Stepwise mutation of a nanobody against a PepSY-like protein

The target is a putative beta-lactamase-inhibitor-like, PepSY-like protein from Bacteroidota, and the sequence used here may be one domain of it. The binder is a nanobody of 126 residues. Both chains are numbered sequentially from their first residue as shown.

Target sequence: MKKQILYIAALGLFTFSNAQDLYPNQVPSVILNEFNSRFPNASDVEWEMKGALYNVEFETGWDRDHEVWYDPEGKIVRQKDEITAKELPEAVSQTIKTKFKGYRIDDVERISDKGETVYKVEVNSLLKDDWDLVLNDKGELLSQTPD

Starting nanobody: QVQLVESGGGLVQAGGSLRLSCAASGRTSSLLAMGWFRQAQGKEREFVATINLILEKTYYTNSVKGRFTISRDDATNTVYLQMNSLKPEDTAIYYCAAKGLSSYGYYYRPGGYDYWGQGTQVTVSS

Predicted starting complex, target first:
Amino acid sequence: MKKQILYIAALGLFTFSNAQDLYPNQVPSVILNEFNSRFPNASDVEWEMKGALYNVEFETGWDRDHEVWYDPEGKIVRQKDEITAKELPEAVSQTIKTKFKGYRIDDVERISDKGETVYKVEVNSLLKDDWDLVLNDKGELLSQTPD
Amino acid sequence: QVQLVESGGGLVQAGGSLRLSCAASGRTSSLLAMGWFRQAQGKEREFVATINLILEKTYYTNSVKGRFTISRDDATNTVYLQMNSLKPEDTAIYYCAAKGLSSYGYYYRPGGYDYWGQGTQVTVSS
């Protein structure tokens, strides 16, 4: 849907490696079988090659966006899941509440990368800069950058 | 536990191009960012460019914007610095740096990074 447009506008084309749209018949069957078994209710499924990885974007439920990266053997090496602010670990919510008073949480993603989990939290304010935050599950702020 | 190896440095004429590579090995699953700093003779190490691997966003010092492009290969944990329109003032030792998931640090300061390469010399002749 609109995610590819946002990535292009926010990150520019040079921030991504070689990305190539794929039809499902260009995706190894080991990957397709794993995907269909794990995400049987996925919709709006779009496949790409990103470097040597197979990337799939899809939606579930109430228009929740997801991205998954598979290696050629069918193992998930990275996953991004849109979640709600209520689904954040309490420690993460508390850090945002105390360090970013007056900000609203806009978008939240849970990102799993090779066994590590972090949370990307976009916060915004009426009069101040919007921020992209990265926190671990213990609520430690790891990165704060302009949106 | 993360090792960084730079390559691609060398001598080039003003206006030319070079592409630096930085390969990360070890426990690379814990990296938040990878970037480049440079140190000219007699000067302090200064920020050049970085990519936040989680946010997939890039940041540049002003003097290199529009000339340098940082990018990465997700499969190999390799980050590249494409340097175009090189100037004599770009002459420096270029260091690859990486930030883990352990603590906060400013992306434009050396103290914000946990791992460092040995550096590669870039020399731009007039």

The site on the target is mostly a surface of strands, with a few loop residues at its edge. Its hydrophobic part includes the target's V118, V134 and L142. Around these lie charged residues, basic at R78, K80, K114 and K120 and acidic at D113, E116 and D132, and a polar stretch runs from S143 to T145. In the starting design, the binder's L32, I54, L55 and L101 cover the hydrophobic part. Its Y104 lies against L142, S143 and Q144 of the target, N52 hydrogen-bonds to S143, and Y59 both touches T145 and hydrogen-bonds to it. The binder's E56 pairs with the target's R78 and K80, while K57 pairs with D132 and D147. All structures and binding effects described here are computed, and none should be taken as an experimental finding. Each step changes the best design so far and is compared with it.

The first step is Y to L at position 59, in CDR2. After this mutation, the binder likely binds about as before, and the best design so far stays unchanged. The tyrosine both packs against the target's T145 and hydrogen-bonds to it; the leucine keeps the packing and loses the hydrogen bond. The shared hydrophobic contact may be what matters most here, with the hydrogen bond adding little.

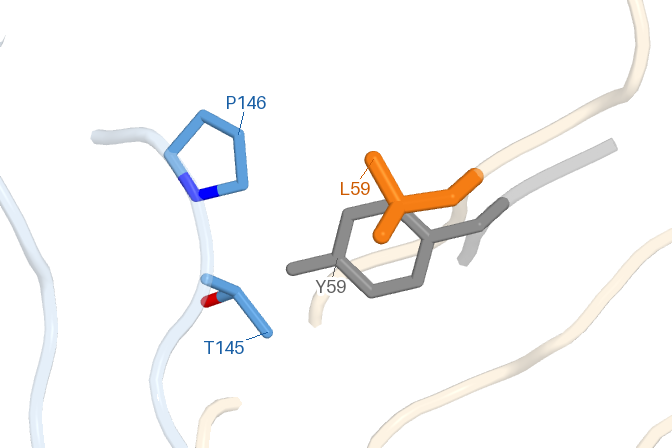
Close-up of Y59L, with the old side chain in gray, the new one in orange and the target's T145 and P146 in blue. The close-ups each come from a single predicted structure, whose polar contacts are dashed; the text counts only contacts that most of the models share.

The next step changes two CDR3 residues together, L to P at position 101 and S to N at position 103. The predicted affinity drops sharply, and the pair is not kept. In the best design so far, L101 lies against the target's E116, V118 and L142, while S103 makes only slight contact with L142. With both mutations the model no longer places the two residues reliably, so no new contacts can be described. Proline restricts the backbone and is a plausible cause of trouble in a loop, but the two mutations are not separated.

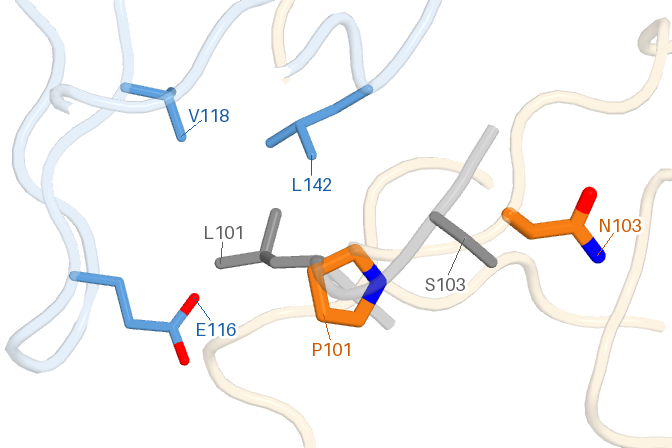
Close-up of L101P and S103N, with the target's E116, V118 and L142.

Y to N at position 104, also in CDR3, is predicted to make the nanobody bind the target much worse, and the tyrosine stays. Its ring rests on the target's L142, S143 and Q144. The asparagine variant has no reliably modelled arrangement at this position. Asparagine is smaller and more polar, so it probably cannot replace the broad contact of the ring.

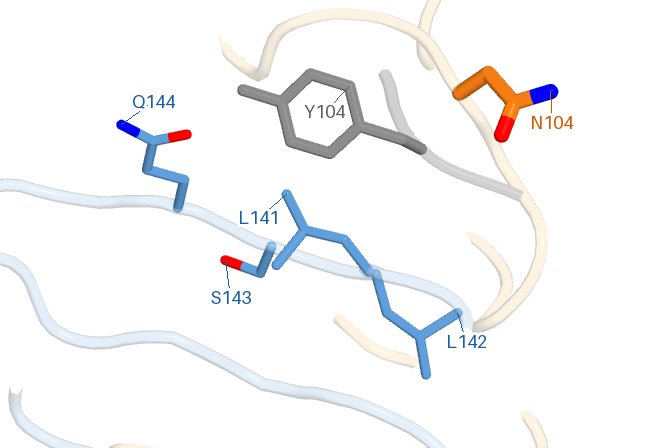
Close-up of Y104N, the variant laid onto the earlier design's pose, with the target's L141, L142, S143 and Q144.

Two mutations are then made together: S to F at position 30 in CDR1, and I to V at position 54 in CDR2. If both are made, binding to the target is likely to be better, and both are carried forward. S30 had only grazed the target's E116, whereas F30 lies against D113, E116 and V118. V54 keeps the contacts of the isoleucine with V118 and V134. The binder also shifts on the target, and two older contacts disappear: the salt bridge from E56 to R78 and the packing of L101 on L142. The new aromatic surface may outweigh these losses, although the step does not show how much each mutation contributes.

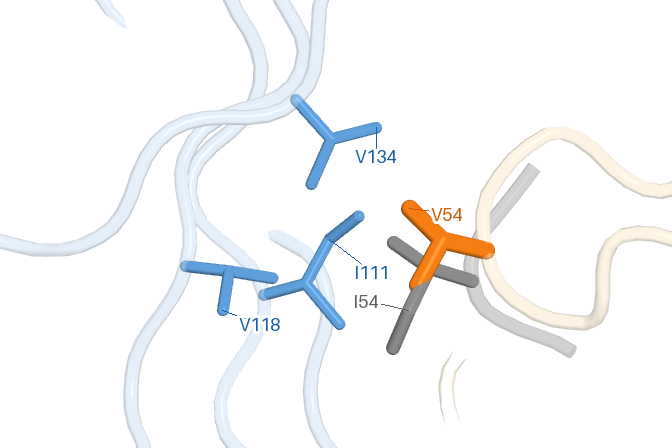
Close-up of I54V, with the target's I111, V118 and V134.

T to P at position 28, in CDR1, is set against the best design so far, and its predicted binding is superior, so P28 is carried forward. Neither the threonine nor the proline has a steady contact with the target. The one gain is elsewhere, a hydrogen bond from the binder's N77 to the target's K114. Proline may favor a useful loop shape, but the contacts do not establish this.

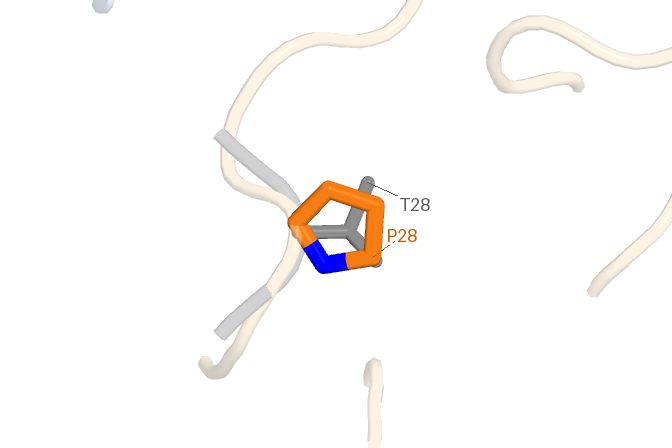
Close-up of T28P, where no target residue is close enough to be drawn.

With N to P at position 52, in CDR2, the binder likely binds far more loosely, and N52 is retained. The asparagine hydrogen-bonds to the target's S143; the proline has no steady contact. The binder shifts, L32 loses its packing on S143, and V54 comes away from both V118 and V134. A new hydrogen bond from the binder's K99 to the backbone of L142 does not make up for this in the prediction. Proline's side chain cannot form the hydrogen bond that asparagine made, which probably explains part of the loss.

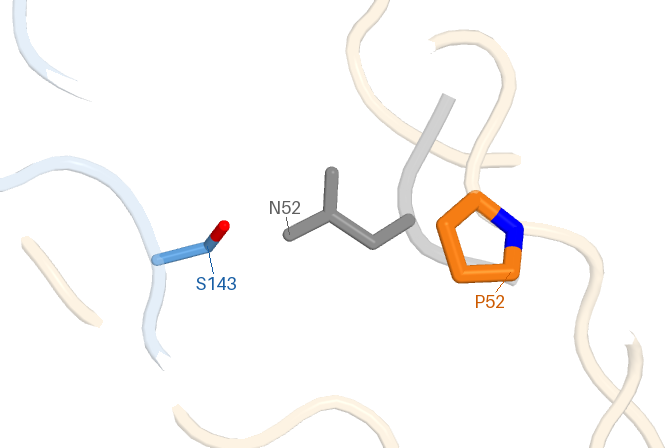
Close-up of N52P, with the target's S143.

The next mutation returns to position 30, this time F to R. The predicted affinity again falls by a large margin, and F30 stays. The arginine forms a salt bridge with the target's D113 and still packs on it, but the phenylalanine's contacts with E116 and V118 are gone. The pose shifts as well: L101 regains L142, while L32 loses S143, Y104 loses L142 and N77 loses its hydrogen bond to K114. One charge pair seems a poor exchange for the wider hydrophobic contact of the ring.

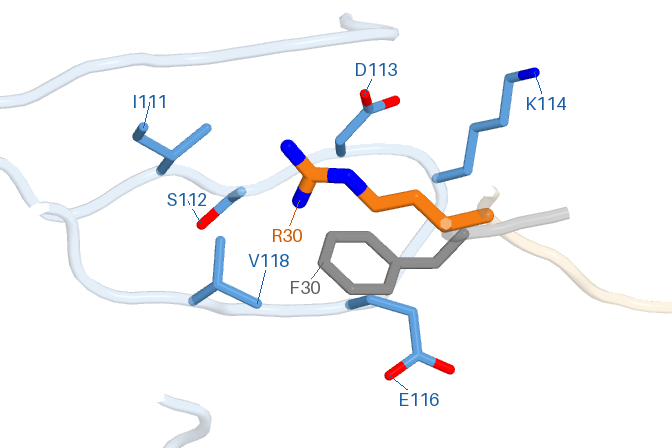
Close-up of F30R, with the target's I111, S112, D113, K114, E116 and V118.

E to V at position 56, in CDR2, is predicted to make the nanobody bind the target much worse, and it is not adopted. E56 forms a salt bridge with the target's K80, and V56 has no steady contact. The binder's A75 gains packing on G51, but L32 loses S143, V54 loses V118 and K57 loses its salt bridge with D147. A neutral side chain cannot answer the positive charge of K80, which likely accounts for some of the drop.

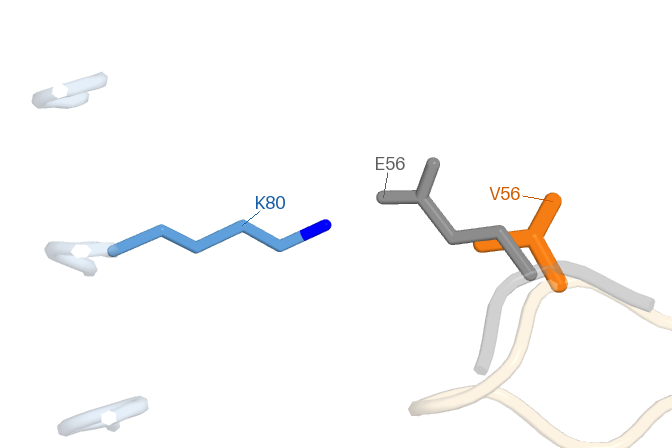
Close-up of E56V, with the target's K80.

Two neighbors in CDR3 change next, L to V at position 101 and S to F at position 102. If both are made, binding to the target is likely to be far poorer, and neither is kept. L101 packs on E116 in the best design so far, and V101 packs on V118 instead. S102 only grazes L142, and F102 makes similarly slight contact with E116 and N136. F30 gains I111, but K57 loses D147, N77 loses K114, and Y104 loses a hydrogen bond between its backbone and that of L141. The phenylalanine's added bulk appears to find no good place on the target, though the effects of the two mutations cannot be divided.

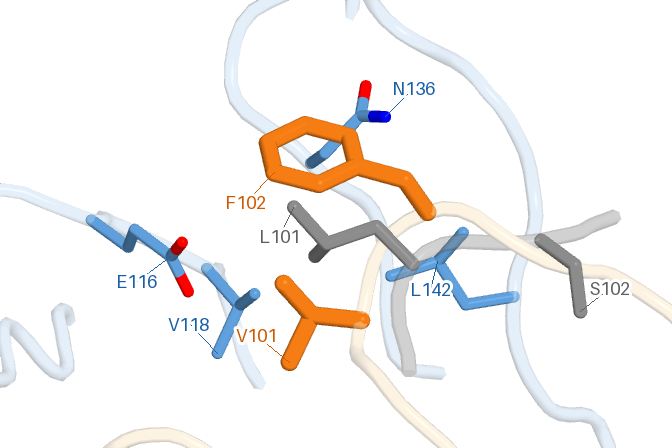
Close-up of L101V and S102F, with the target's E116, V118, N136 and L142.

S to T at position 103 is set against the best design so far, and its predicted binding is indistinguishable. The serine stays. Both side chains make the same marginal contact with the target's L141. They are similar in size and both carry a hydroxyl group, so a small effect is unsurprising.

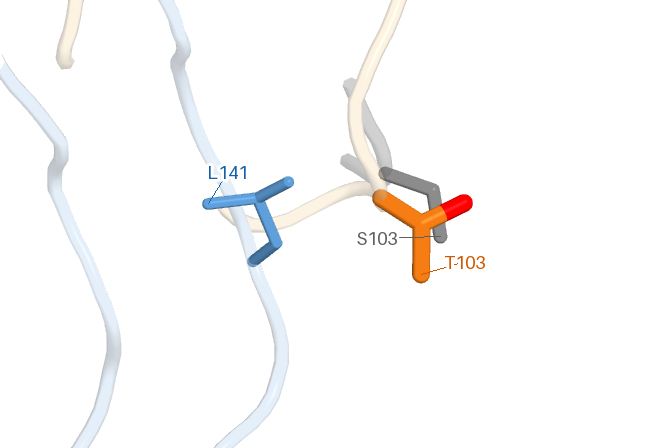
Close-up of S103T, with the target's L141.

After V to Y at position 54, the binder likely binds far more loosely, and V54 is kept. The valine sits against the target's V118 and V134. The tyrosine leaves both, packing instead on I111 and D113 and hydrogen-bonding to D113. The pose shifts, L32 loses S143 and Y104 loses L142. The larger ring probably does not fit where the valine sat.

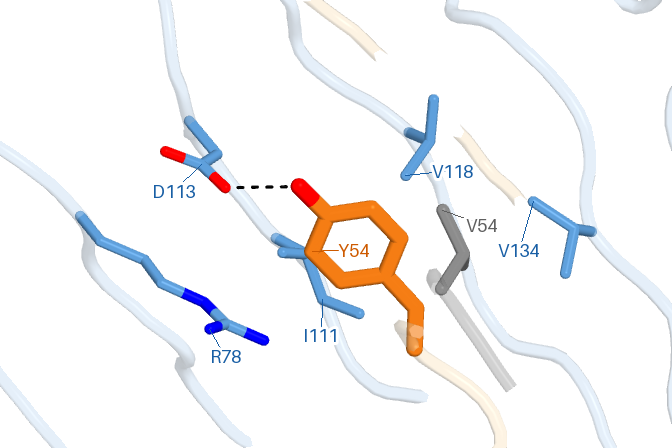
Close-up of V54Y, with the target's R78, I111, D113, V118 and V134.

For S to D at position 29, in CDR1, the predicted affinity goes down, though less severely, and S29 remains. The serine only grazes the target's K114. The aspartate makes no steady contact, and N77 loses its hydrogen bond to K114. Opposite charges might have been expected to attract here, but no salt bridge appears, and the lost contacts give only a partial explanation.

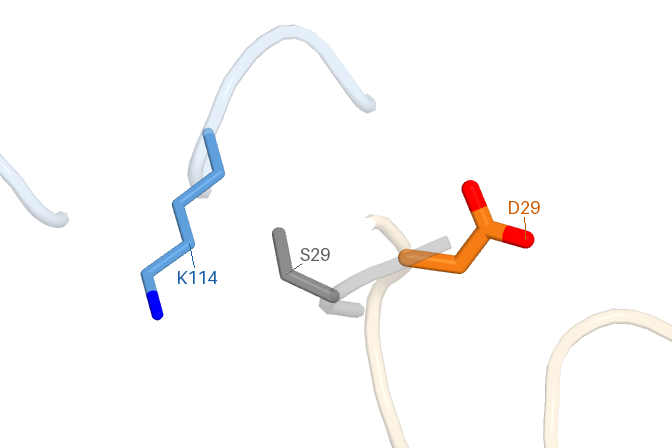
Close-up of S29D, with the target's K114.

L to W at position 53 and L to E at position 55 are then made together in CDR2. The pair is predicted to make the nanobody bind the target worse, and both leucines stay. L53 had no steady contact, while W53 packs on the target's R78. L55 had covered K120, D132 and V134; E55 keeps only V134 and adds a hydrogen bond to S143. The pose shifts. P28 gains K114, V54 exchanges V118 for K120, and K99 gains a hydrogen bond to the backbone of L142, but L32 loses S143 and N52 loses its hydrogen bond to the same residue. Placing an acid near D132 may be unfavorable, yet the tryptophan's share in the result remains unknown.

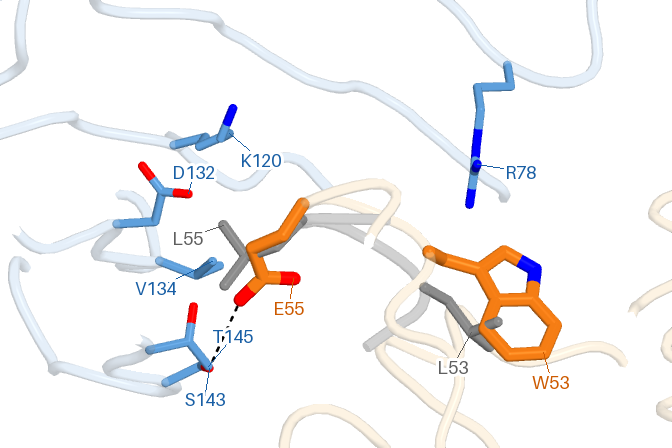
Close-up of L55E and L53W, with the target's R78, K120, D132, V134, S143 and T145.

If G to W is made at position 105, in CDR3, binding to the target is likely to be better, and W105 is carried forward. The glycine had no steady contact. The tryptophan's listed contact is a hydrogen bond between its backbone and that of the target's L142, so it does not come from the new ring. Elsewhere F30 gains I111, L101 gains V118 and K57 gains T145, while L32 loses S143, K57 loses D147 and Y59 loses its packing on T145. The bulky side chain may help to settle the loop, but the contacts do not prove it.

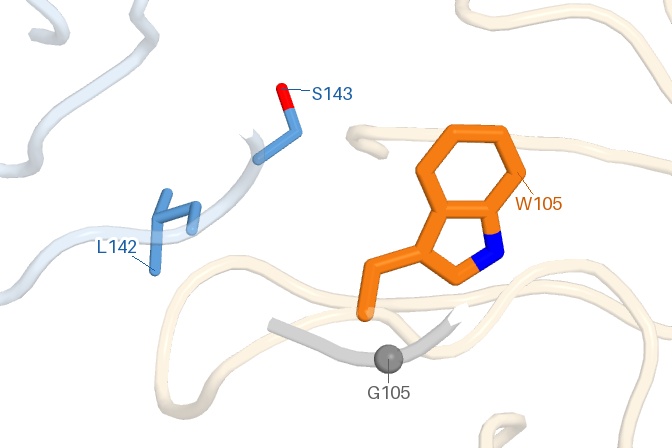
Close-up of G105W, with the target's L142 and S143.

Y to M at position 104 is set against the best design so far, and its predicted binding is comparable. The tyrosine is kept. Both side chains pack on the target's L141, L142 and S143. The methionine loses the tyrosine's hydrogen bond to the backbone of Q144, while W105 gains packing on S143. Unlike the asparagine tried earlier, methionine is long and hydrophobic, which probably lets it preserve the contact.

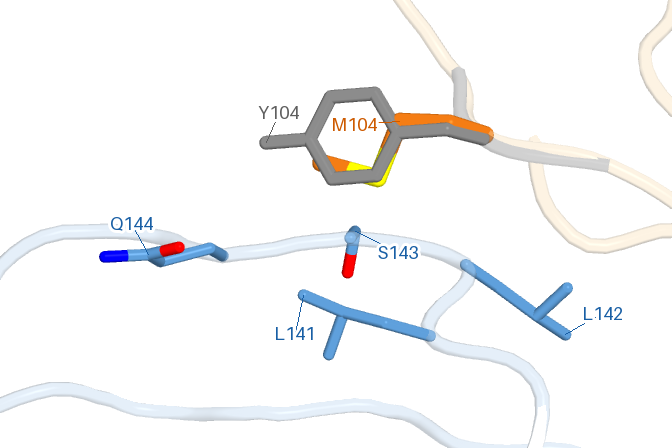
Close-up of Y104M, with the target's L141, L142, S143 and Q144.

After S to R at position 102, the binder likely binds about as before, and S102 stays. The serine only grazes the target's N136, E140 and L142, whereas the arginine forms a salt bridge with E140. The attraction between the charges may be largely offset by the cost of drawing them away from water.

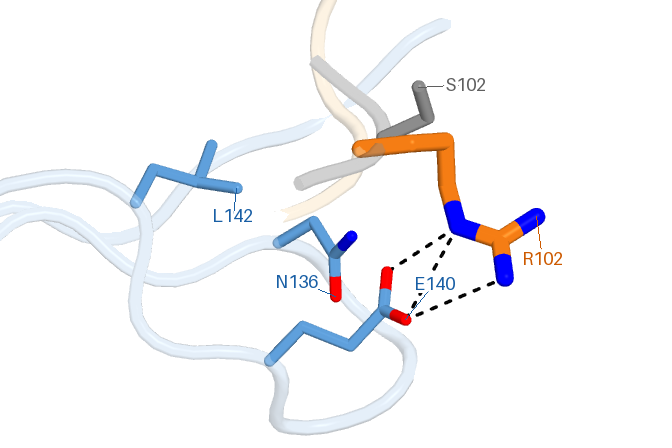
Close-up of S102R, with the target's N136, E140 and L142.

The best design overall is therefore the one reached with G105W. It carries T28P, S30F, I54V and G105W, and its predicted binding is far better than that of the starting nanobody.

Final nanobody: QVQLVESGGGLVQAGGSLRLSCAASGRPSFLLAMGWFRQAQGKEREFVATINLVLEKTYYTNSVKGRFTISRDDATNTVYLQMNSLKPEDTAIYYCAAKGLSSYWYYYRPGGYDYWGQGTQVTVSS

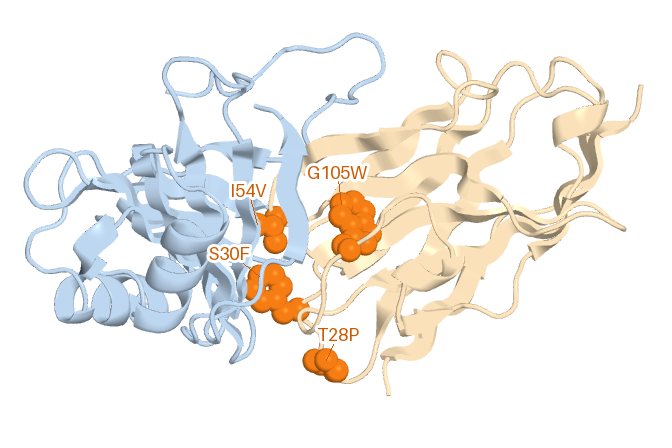
The whole final complex, with the target in pale blue, the binder in pale orange and the side chains that differ from the start as orange spheres.

Taken together, the predictions favor a binder that covers the target's V118, V134 and L142 with well-fitted hydrophobic side chains and places polar or charged groups around them. Position 30 favors an aromatic residue: phenylalanine arrived alongside another mutation, but replacing it with arginine alone is predicted to be costly. Position 54 favors a compact, branched side chain, with valine and isoleucine not separated and tyrosine apparently too large. Leucine looks suitable at 55 and 101, although every replacement there came with a second mutation. Position 104 needs a long side chain that can pack, either tyrosine or methionine, rather than asparagine. Position 59 accepts tyrosine or leucine.

Among the polar positions, asparagine at 52 is worth keeping for its hydrogen bond to S143, and proline should be avoided there. An acid at 56 suits K80, though this pairing is not among the main contacts of the final model. Serine is preferred to aspartate at 29. Positions 102 and 103 tolerate arginine and threonine respectively, with no predicted gain. Proline at 28 and tryptophan at 105 are both favored, but their contacts do not fully explain why. The broader caution is that a new salt bridge or hydrogen bond is not enough by itself: at positions 30 and 54, such a gain came with the loss of hydrophobic packing and a much poorer prediction.